Sequence changes in a nanobody against the very short patch repair endonuclease

The chemical problem at this site is its mixture. A helix of the target shows leucine and alanine among arginines and asparagines, a neighbouring strand adds backbone groups that can hydrogen-bond, and glutamates lie around both. A binder must therefore cover greasy patches without stranding a charge or a polar group. The target is the very short patch repair endonuclease, a bacterial enzyme that nicks DNA at T:G mismatches, and the binder is a nanobody. Everything below, structures and outcomes alike, is computed from a model's own scoring of the interface; nothing is measured.

Target sequence: MADVHTPEQRSFNMSRVKSKDTKPELMVRKFLHAHGFRYKLHDNTLPGKPDIVLPKYKTVIFVHGCFYHGHEGCRYFVVPKTRTEWWLNKINGNRLRDAANNARISEANWRIVTVFECELKPKSRQLTLQNLLGLLKPIST
Starting nanobody sequence: QVQLQESGGGLVQAGGSLRLSCAVSGITFSSSDLYWYRQAPGKQRELVAIIYGETITIYADSAKGRFTISRDNTKNTVYLQMDNLKPEDTAVYYCNARVSSQDYWGQGTQVTVSS

A model of the two together, with the target as the first chain:
Amino acid sequence: MADVHTPEQRSFNMSRVKSKDTKPELMVRKFLHAHGFRYKLHDNTLPGKPDIVLPKYKTVIFVHGCFYHGHEGCRYFVVPKTRTEWWLNKINGNRLRDAANNARISEANWRIVTVFECELKPKSRQLTLQNLLGLLKPIST
Amino acid sequence: QVQLQESGGGLVQAGGSLRLSCAVSGITFSSSDLYWYRQAPGKQRELVAIIYGETITIYADSAKGRFTISRDNTKNTVYLQMDNLKPEDTAVYYCNARVSSQDYWGQGTQVTVSS
Repeated sequence: MADVHTPEQRSFNMSRVKSKDTKPELMVRKFLHAHGFRYKLHDNTLPGKPDIVLPKYKTVIFVHGCFYHGHEGCRYFVVPKTRTEWWLNKINGNRLRDAANNARISEANWRIVTVFECELKPKSRQLTLQNLLGLLKPIST
Repeated sequence: QVQLQESGGGLVQAGGSLRLSCAVSGITFSSSDLYWYRQAPGKQRELVAIIYGETITIYADSAKGRFTISRDNTKNTVYLQMDNLKPEDTAVYYCNARVSSQDYWGQGTQVTVSS
């Protein structure tokens, strides 16, 4: 691949490739911040590198793309017609990895919340974010 | 109150078969994704099989071709049929249900495969 970009374009392109700072993830973080929640964005001690970690509530949040995480029944999960078996194997591998990470997080007594990106589209966004508030209860002593 | 109760474990000779059951109550079973995990002594809990909806099944490599996950929505029960068992399959087997972003776990059932 020939590099035809200027230094400014290369820097700009690298910033656009950050997989951890998706628009849906930012939406959830802004919502939590606006409602007074304190969170961590990255915790190397937790499997699967949850997108959002809320220690006060012993809760982690994953914000999953519907395609790569195989959100079944979702109109945004359409398996490609080319290399179909290869893509299914990759998506199912992700599903298996997600399940394995969830088990390890649960063993550490964390609650796991998974939000798919389709649930953050305008029609469902308000309900999804309000339901999230209902799930976040402080740890009882 | 959500309850998951595994049964069907036990001692079996290598090459044998067992059918595990997990009865689920307190959630809408038909909308749940269902999982079987196992944990051998001194090892991390590992995924064995997934069933999404009624027909989409996914297996870990260790289970492919030998284990079958299924569900019966009239009995609110998920099953794991385990054939051609090996000593390496010795573990506590757990069922797990995921509904509306929440996980629910059973207490586990012991499977012991003698050589």

Numbering is sequential along each chain as shown. In the starting model, the binder's second loop (CDR2) lies over target residues Glu72, Asn92, Arg95 and Leu96. Its third loop (CDR3) runs beside the target strand at Ile112 to Thr114, and binder framework residues Tyr37, Gln44, Arg45, Leu47 and Trp105 cover the ground around target residues Ala99 to Glu107. Each variant below is compared with the running best, which at first is this starting design.

1. The first variant is Ile56Tyr + Ile58Leu, both in CDR2. In the starting design, Ile56 rests against target Glu72, and Ile58 covers target Asn92, Arg95 and Leu96. The variant is superior by the score and becomes the running best. Tyr56 now hydrogen-bonds to Asn92, while Leu58 keeps all three of the old contacts. A likely reason is that tyrosine offers a polar group to Asn92 where isoleucine has none, though the two replacements are not separated.

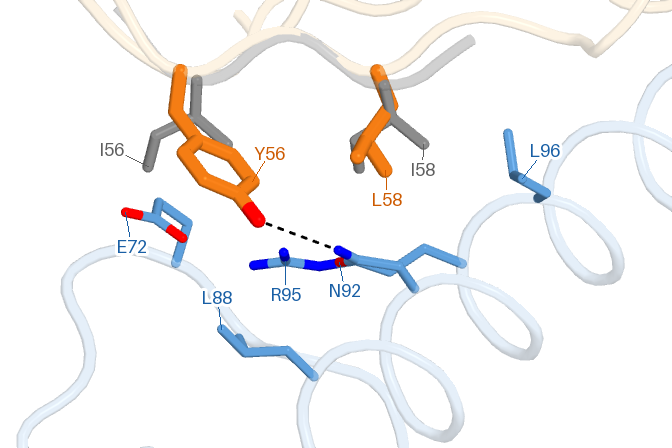
Close-up of Ile58Leu and Ile56Tyr with target residues Glu72, Leu88, Asn92, Arg95 and Leu96; old side chains are gray, new ones orange and the target's residues blue. Here and below, any dashes link polar atoms that lie close in one sampled model; the text follows the consensus of the predictions, so the two can differ.

2. Tyr35Phe + Tyr52Leu changes one residue in CDR1 and one in CDR2. Tyr35 sits against target Ala99, and Tyr52 lies against target Glu72 and Arg95. By the score this variant is far inferior, and the running best stands. The model does not settle on a reliable pose, so no new contacts can be read. Leucine lacks both the ring and the hydroxyl of tyrosine, which may matter beside Arg95, but the loss could also come from position 35.

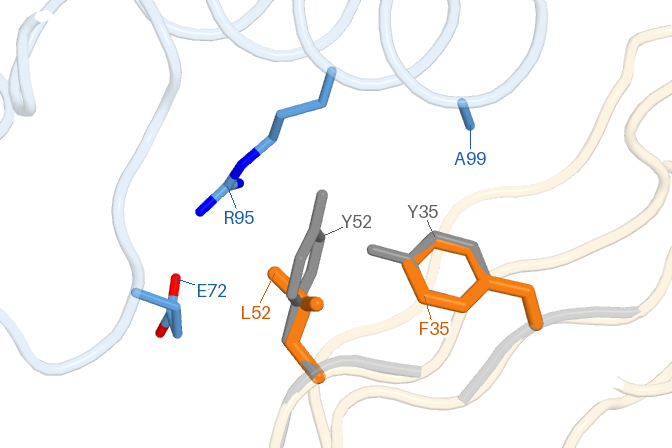
Close-up of Tyr52Leu and Tyr35Phe, the variant laid onto the earlier design's pose, with target residues Glu72, Arg95 and Ala99.

3. Tyr56Phe + Leu58Arg returns to the pair changed in the first variant. Tyr56 hydrogen-bonds to target Asn92, and Leu58 covers target Asn92, Arg95 and Leu96. The result is far inferior by the score, and the variant is dropped. Again the predicted placement is too uncertain to interpret. The plainest suspicion is that arginine brings a positive charge close to the target's own Arg95, while phenylalanine gives up the hydroxyl.

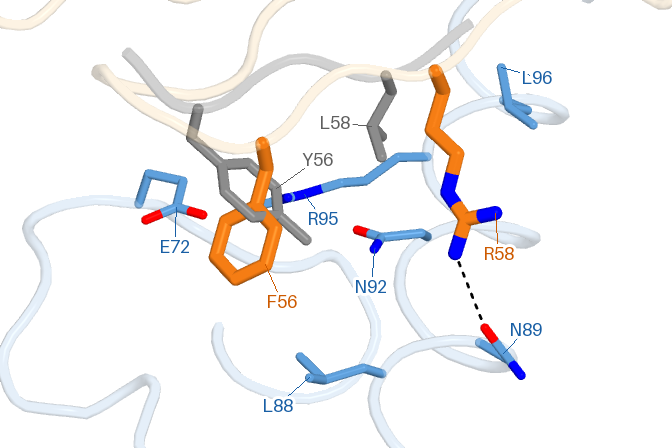
Close-up of Tyr56Phe and Leu58Arg with target residues Glu72, Leu88, Asn89, Asn92, Arg95 and Leu96.

4. Tyr52Asp + Tyr56Phe alters two CDR2 tyrosines, the first lying against target Glu72 and Arg95, the second hydrogen-bonded to target Asn92. This variant, too, is far inferior by the score and is not kept. The predicted pose shifts: Asp52 forms a salt bridge with target Lys30, and Phe56 lies among target Thr22, Met27, Lys30, Arg125 and Leu129, with its backbone hydrogen-bonded to Thr22. Binder Arg45 loses its salt bridge with target Glu107. The acid's attraction to Lys30 may favor the move, but the new contacts evidently do not repay the old ones in the model.

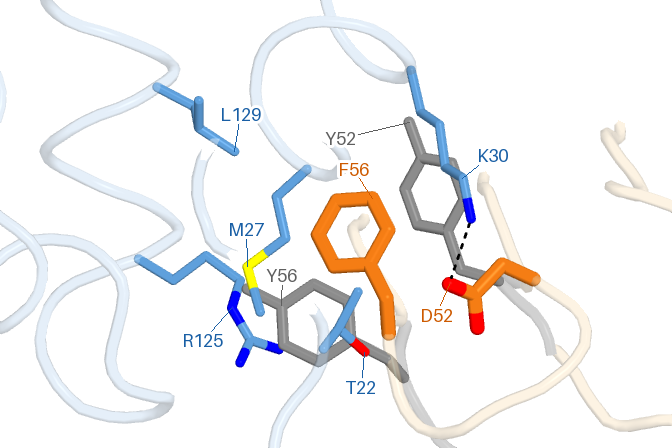
Close-up of Tyr56Phe and Tyr52Asp, the old binder laid onto the new pose, with target residues Thr22, Met27, Lys30, Arg125 and Leu129.

5. Tyr56Phe + Leu58Thr + Tyr59Arg makes three replacements in CDR2. Tyr56 and Leu58 hold the contacts already described, and Tyr59 only grazes target Leu96. Scored against the running best, the variant is far inferior, and the earlier design is retained. No dependable pose emerges. Threonine is smaller and more polar than leucine, so poorer cover of Leu96 is a reasonable inference, but the share of each replacement is unknown.

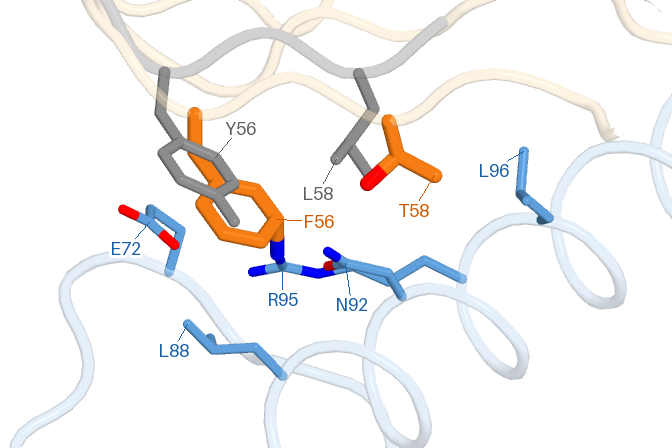
Close-up of Tyr56Phe and Leu58Thr with target residues Glu72, Leu88, Asn92, Arg95 and Leu96.

6. Arg98Leu + Gln102Ile moves to CDR3. Arg98 hydrogen-bonds to target Thr114, and Gln102 rests on target Leu135. The variant proves far inferior by the score, leaving the running best unchanged. The model gives no trustworthy arrangement of the new side chains. Leucine cannot replace arginine's hydrogen bond, which is one possible cost; the contacts cannot show whether it is the decisive one.

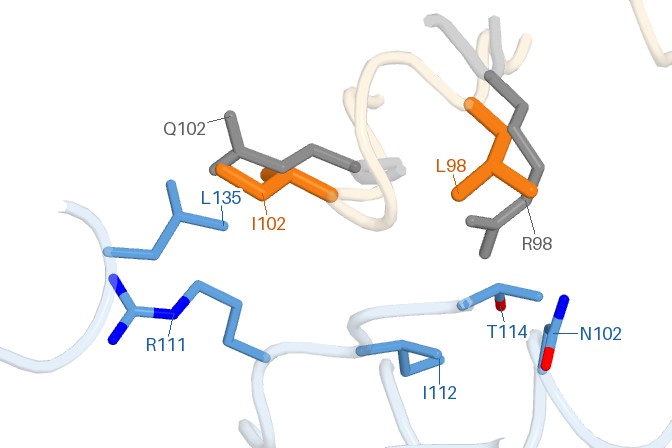
Close-up of Arg98Leu and Gln102Ile, the variant laid onto the earlier design's pose, with target residues Asn102, Arg111, Ile112, Thr114 and Leu135.

7. Val99Ala + Gln102Val + Asp103Gln also falls in CDR3. Val99 has no steady contact with the target, Gln102 rests on target Leu135, and Asp103 merely skims target Asn102, Ser106 and Ile112. This variant is superior by the score and is carried forward. Val102 reaches both Arg111 and Leu135 of the target, and Gln103 pairs backbone to backbone with target Ile112 and lies against it. The unchanged Arg98 gains a salt bridge with target Glu119, though Arg45 loses its own with target Glu107. Nonpolar valine plausibly suits Leu135 better than glutamine does, but the gain belongs to the three replacements jointly.

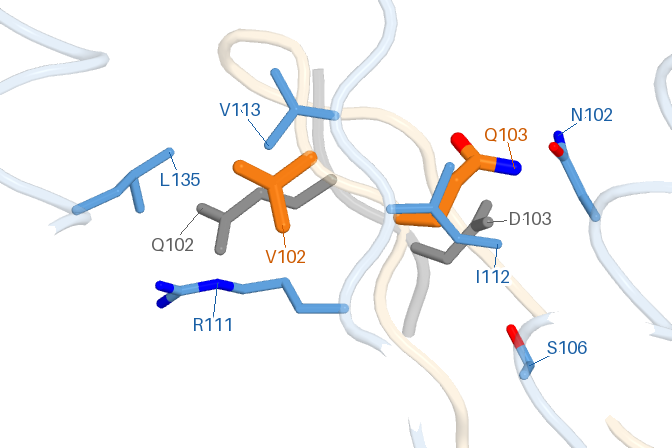
Close-up of Gln102Val and Asp103Gln with target residues Asn102, Ser106, Arg111, Ile112, Val113 and Leu135.

8. Ser100Gly + Ser101Gly trims two neighbouring CDR3 side chains. Ser100 has no steady target contact, and Ser101 pairs through its backbone with the backbone of target Thr114. The variant is neither superior nor inferior by the score, and the running best is kept. Gly101 retains the backbone pairing and Gly100 still touches nothing steadily. The serine side chains therefore seem to contribute little here.

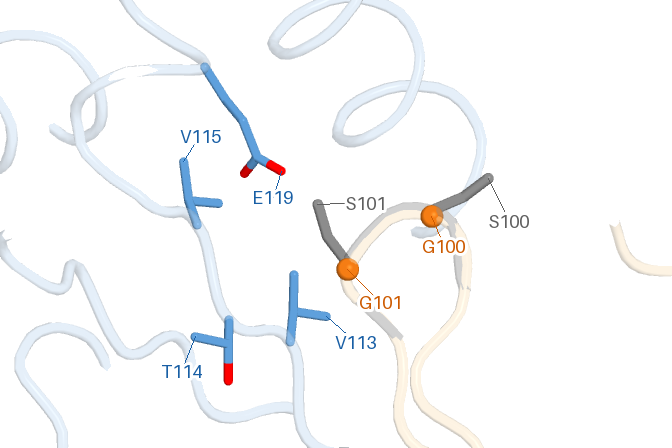
Close-up of Ser101Gly and Ser100Gly with target residues Val113, Thr114, Val115 and Glu119.

9. Leu58Gln + Gln103His joins a CDR2 replacement to one in CDR3. Leu58 covers target Asn92, Arg95 and Leu96; Gln103 pairs with the backbone of target Ile112 and lies against that residue. Set beside the running best, the variant is far inferior by the score and is set aside. Gln58 hydrogen-bonds to Asn92 and Arg95 but no longer covers Leu96, whereas His103 keeps the contacts with Ile112 and adds a hydrogen bond to target Thr114. Losing nonpolar cover over Leu96 is the likelier cause, since position 103 loses nothing visible.

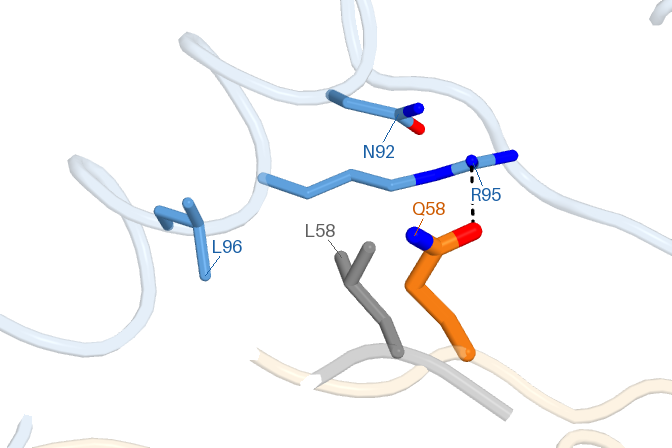
Close-up of Leu58Gln with target residues Asn92, Arg95 and Leu96.

10. Tyr52Trp + Arg98Ser replaces a residue in each of the same two loops. Tyr52 lies against target Glu72 and Arg95, while Arg98 hydrogen-bonds to the backbone of target Thr114, rests on target Phe116 and forms a salt bridge with target Glu119. The score places this variant far below the running best: it is inferior and is not adopted. Trp52 keeps both neighbours, but Ser98 has no steady contact. An unanswered charge at Glu119 is a plausible reason, although the tryptophan cannot be cleared of blame.

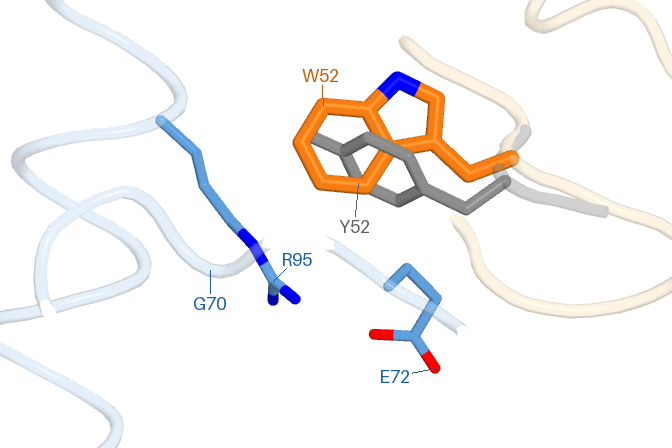
Close-up of Tyr52Trp with target residues Gly70, Glu72 and Arg95.

11. Glu54Ser + Ser101Lys pairs a CDR2 replacement with one in CDR3. Glu54 has no steady target contact, and Ser101 pairs by backbone with target Thr114. The variant is superior by the score and becomes the running best. Ser54 hydrogen-bonds to target Glu72 and rests against it. Lys101 keeps the backbone pairing, forms a salt bridge with target Glu119 and lies against target Thr128, while Arg98 gives up its own bridge to Glu119. Both changes make sense by charge, one removing an acid near Glu72 and the other placing a base by Glu119, but their shares are not isolated.

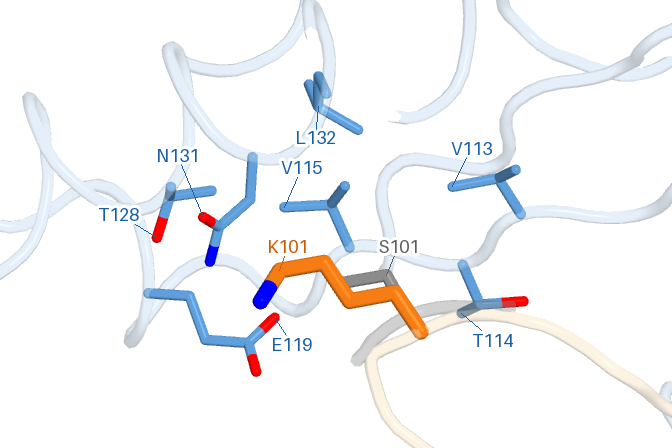
Close-up of Ser101Lys with target residues Val113, Thr114, Val115, Glu119, Thr128, Asn131 and Leu132.

12. Arg98Gly + Val102Met changes two CDR3 residues. Arg98 hydrogen-bonds to the backbone of target Thr114 and rests on target Phe116; Val102 lies against target Arg111 and Leu135. By the score the variant is level with the running best, which is retained. Met102 holds both of valine's contacts, Gly98 holds none, and the unchanged Gln103 loses its contacts with target Ile112. With Lys101 already answering Glu119, Arg98 may be less needed, though a gain from methionine could be masking a cost.

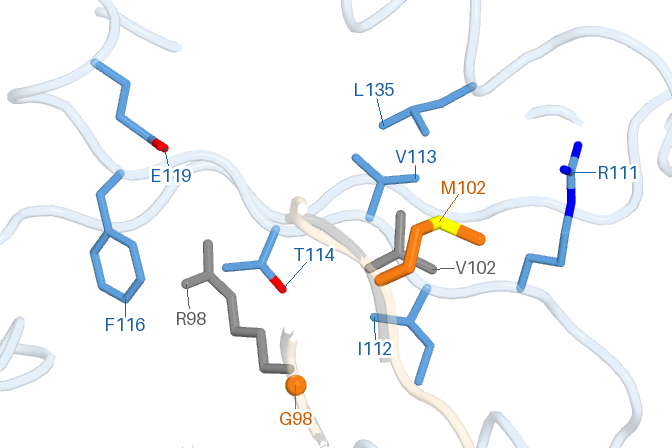
Close-up of Val102Met and Arg98Gly with target residues Arg111, Ile112, Val113, Thr114, Phe116, Glu119 and Leu135.

13. Tyr52Arg + Arg98Val again spans CDR2 and CDR3. Tyr52 lies against target Glu72 and Arg95 and hydrogen-bonds to the latter; Arg98 has the contacts just described. This variant is far inferior by the score, so nothing is carried forward. Arg52 sits close to Arg95, like charge beside like, and Val98 has no steady contact. Binder Ser54 also loses its contacts with Glu72. Repulsion between the two arginines is the simplest inference, with the effect of valine unresolved.

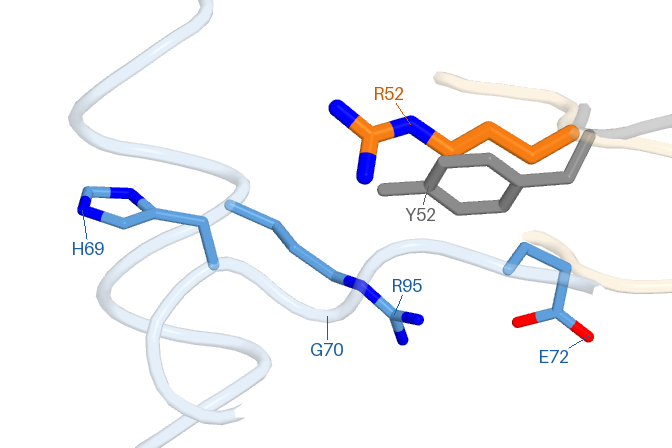
Close-up of Tyr52Arg with target residues His69, Gly70, Glu72 and Arg95.

14. Tyr52Asn + Leu58Val shortens two CDR2 side chains. Tyr52 contacts target Glu72 and Arg95, and Leu58 covers target Asn92, Arg95 and Leu96. Far inferior by the score, the variant leaves the running best in place. Asn52 still meets Glu72 and Val58 still meets Asn92 and Leu96, but neither touches Arg95. The smaller side chains probably leave that arginine less well covered, and the blame cannot be divided between them.

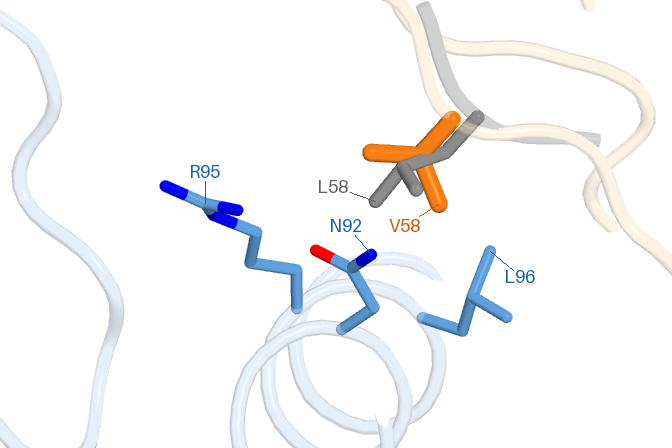
Close-up of Leu58Val with target residues Asn92, Arg95 and Leu96.

15. Ser54Asp + Arg98Ile changes CDR2 and CDR3 together. Ser54 hydrogen-bonds to target Glu72 and rests against it, and Arg98 hydrogen-bonds to the backbone of target Thr114 and rests on target Phe116. The variant is plainly inferior by the score and goes no further. Neither Asp54 nor Ile98 makes a steady contact, and binder Lys101 loses its backbone pairing with Thr114. Repulsion between Asp54 and Glu72 is a fair inference, but isoleucine may share the cost.

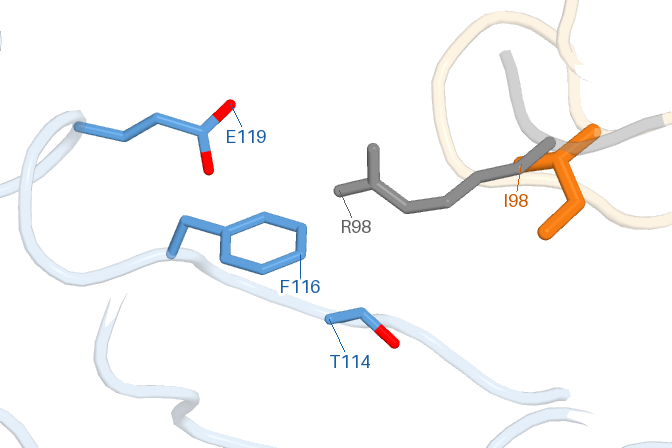
Close-up of Arg98Ile with target residues Thr114, Phe116 and Glu119.

16. Ile50Ser + Tyr52Arg makes CDR2 more polar. Ile50 only brushes target Arg95, Leu96 and Ala99, while Tyr52 lies against target Glu72 and Arg95 and hydrogen-bonds to Arg95. Judged by the score, the variant is far inferior, and the running best remains. Ser50 hydrogen-bonds to Glu72, and Arg52 turns to target His71 and the backbone of Glu72. Meanwhile, binder Tyr35 loses target Ala99 and binder Leu47 loses Leu96. The new polar contacts seem a poor exchange for nonpolar cover, though the replacements are not separated.

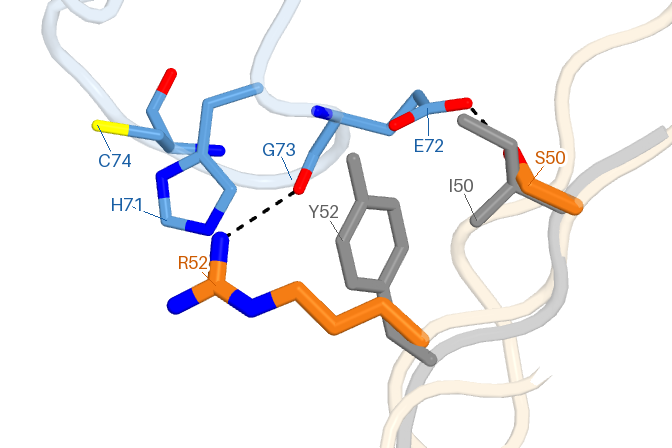
Close-up of Tyr52Arg and Ile50Ser, the old binder laid onto the new pose, with target residues His71, Glu72, Gly73 and Cys74.

17. Tyr59Val + Gln103Tyr touches the edge of CDR2 and the end of CDR3. Tyr59 scarcely meets target Leu96; Gln103 pairs by backbone with target Ile112 and lies against it. The score finds no real difference, neither superior nor inferior, and the running best is kept. Val59 has no steady contact. Tyr103 loses the backbone pairing but hydrogen-bonds to target Asn102 and lies against Ile112 and Thr114. Gains and losses at position 103 may simply offset one another.

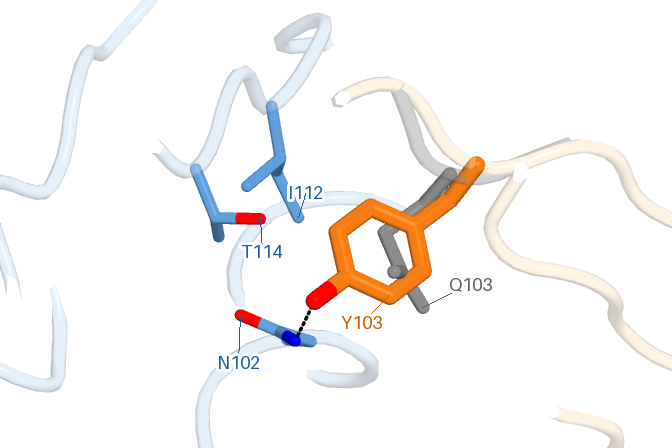
Close-up of Gln103Tyr with target residues Asn102, Ile112 and Thr114.

18. Tyr56Arg + Ser100Ile + Lys101Ser alters one CDR2 residue and two in CDR3. Tyr56 rests on target Glu72 and hydrogen-bonds to target Asn92; Ser100 has no steady contact; Lys101 pairs by backbone with target Thr114, bridges to target Glu119 and lies against target Thr128. The variant is far inferior by the score and is not carried forward. Arg56 gains a salt bridge with Glu72 but loses Asn92, Ile100 rests on target Asn131, and Ser101 keeps only the backbone pairing. Arg98 recovers a bridge to Glu119, so lost charge pairing alone does not explain the result; the missing hydrogen bond to Asn92 may contribute.

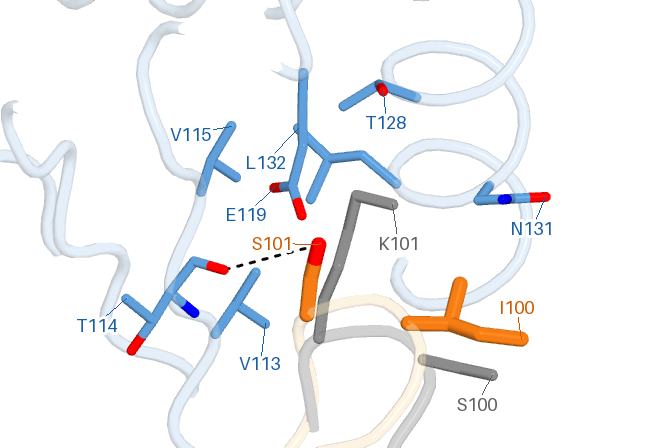
Close-up of Lys101Ser and Ser100Ile with target residues Val113, Thr114, Val115, Glu119, Thr128, Asn131 and Leu132.

The overall best is the Glu54Ser + Ser101Lys variant, which also carries Ile56Tyr, Ile58Leu, Val99Ala, Gln102Val and Asp103Gln. It is far superior to the starting design by the score, and its predicted interface is confident.

Final nanobody sequence: QVQLQESGGGLVQAGGSLRLSCAVSGITFSSSDLYWYRQAPGKQRELVAIIYGSTYTLYADSAKGRFTISRDNTKNTVYLQMDNLKPEDTAVYYCNARASKVQYWGQGTQVTVSS

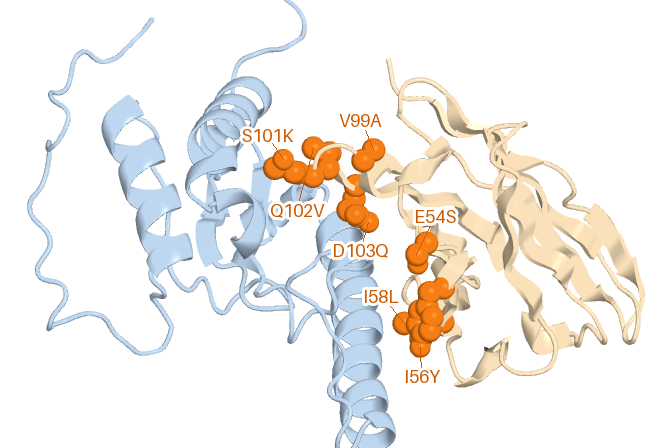
The whole final complex, with the target pale blue, the binder pale orange and the side chains that differ from the start shown as orange spheres.

What this target wants from a binder, as far as the predictions favor anything, is a CDR2 that covers the helix and a CDR3 that follows the strand. Position 58 favors leucine over target Asn92, Arg95 and Leu96; variants with arginine, threonine, glutamine or valine there all fall far behind. Position 52 favors tyrosine against Glu72 and Arg95, and position 56 favors tyrosine, which can reach Asn92. Every variant that replaces either tyrosine is far inferior, but always with another replacement alongside. At position 54, a small polar serine beside Glu72 looks preferable to an acid.

In CDR3, position 101 favors lysine near Glu119, with its backbone paired to Thr114. Position 102 appears to suit a nonpolar side chain against Arg111 and Leu135: valine and methionine both serve, while isoleucine was tried only beside the loss of Arg98. Position 103 is more tolerant, accepting glutamine or tyrosine near Ile112. Arg98 remains uncertain: glycine is tolerated once Lys101 is present, yet the variants with leucine, serine, valine or isoleucine there are inferior, each with a partner that may be at fault. Framework residues Tyr37, Leu47 and Trp105 line the nonpolar ground around Ala99 and Ala103, but none of them was tested.

The predictions advise against acids facing Glu72, added positive charge beside Arg95, and polar or shortened side chains over Leu96. They also warn that a new hydrogen bond or salt bridge does not by itself repay lost nonpolar cover.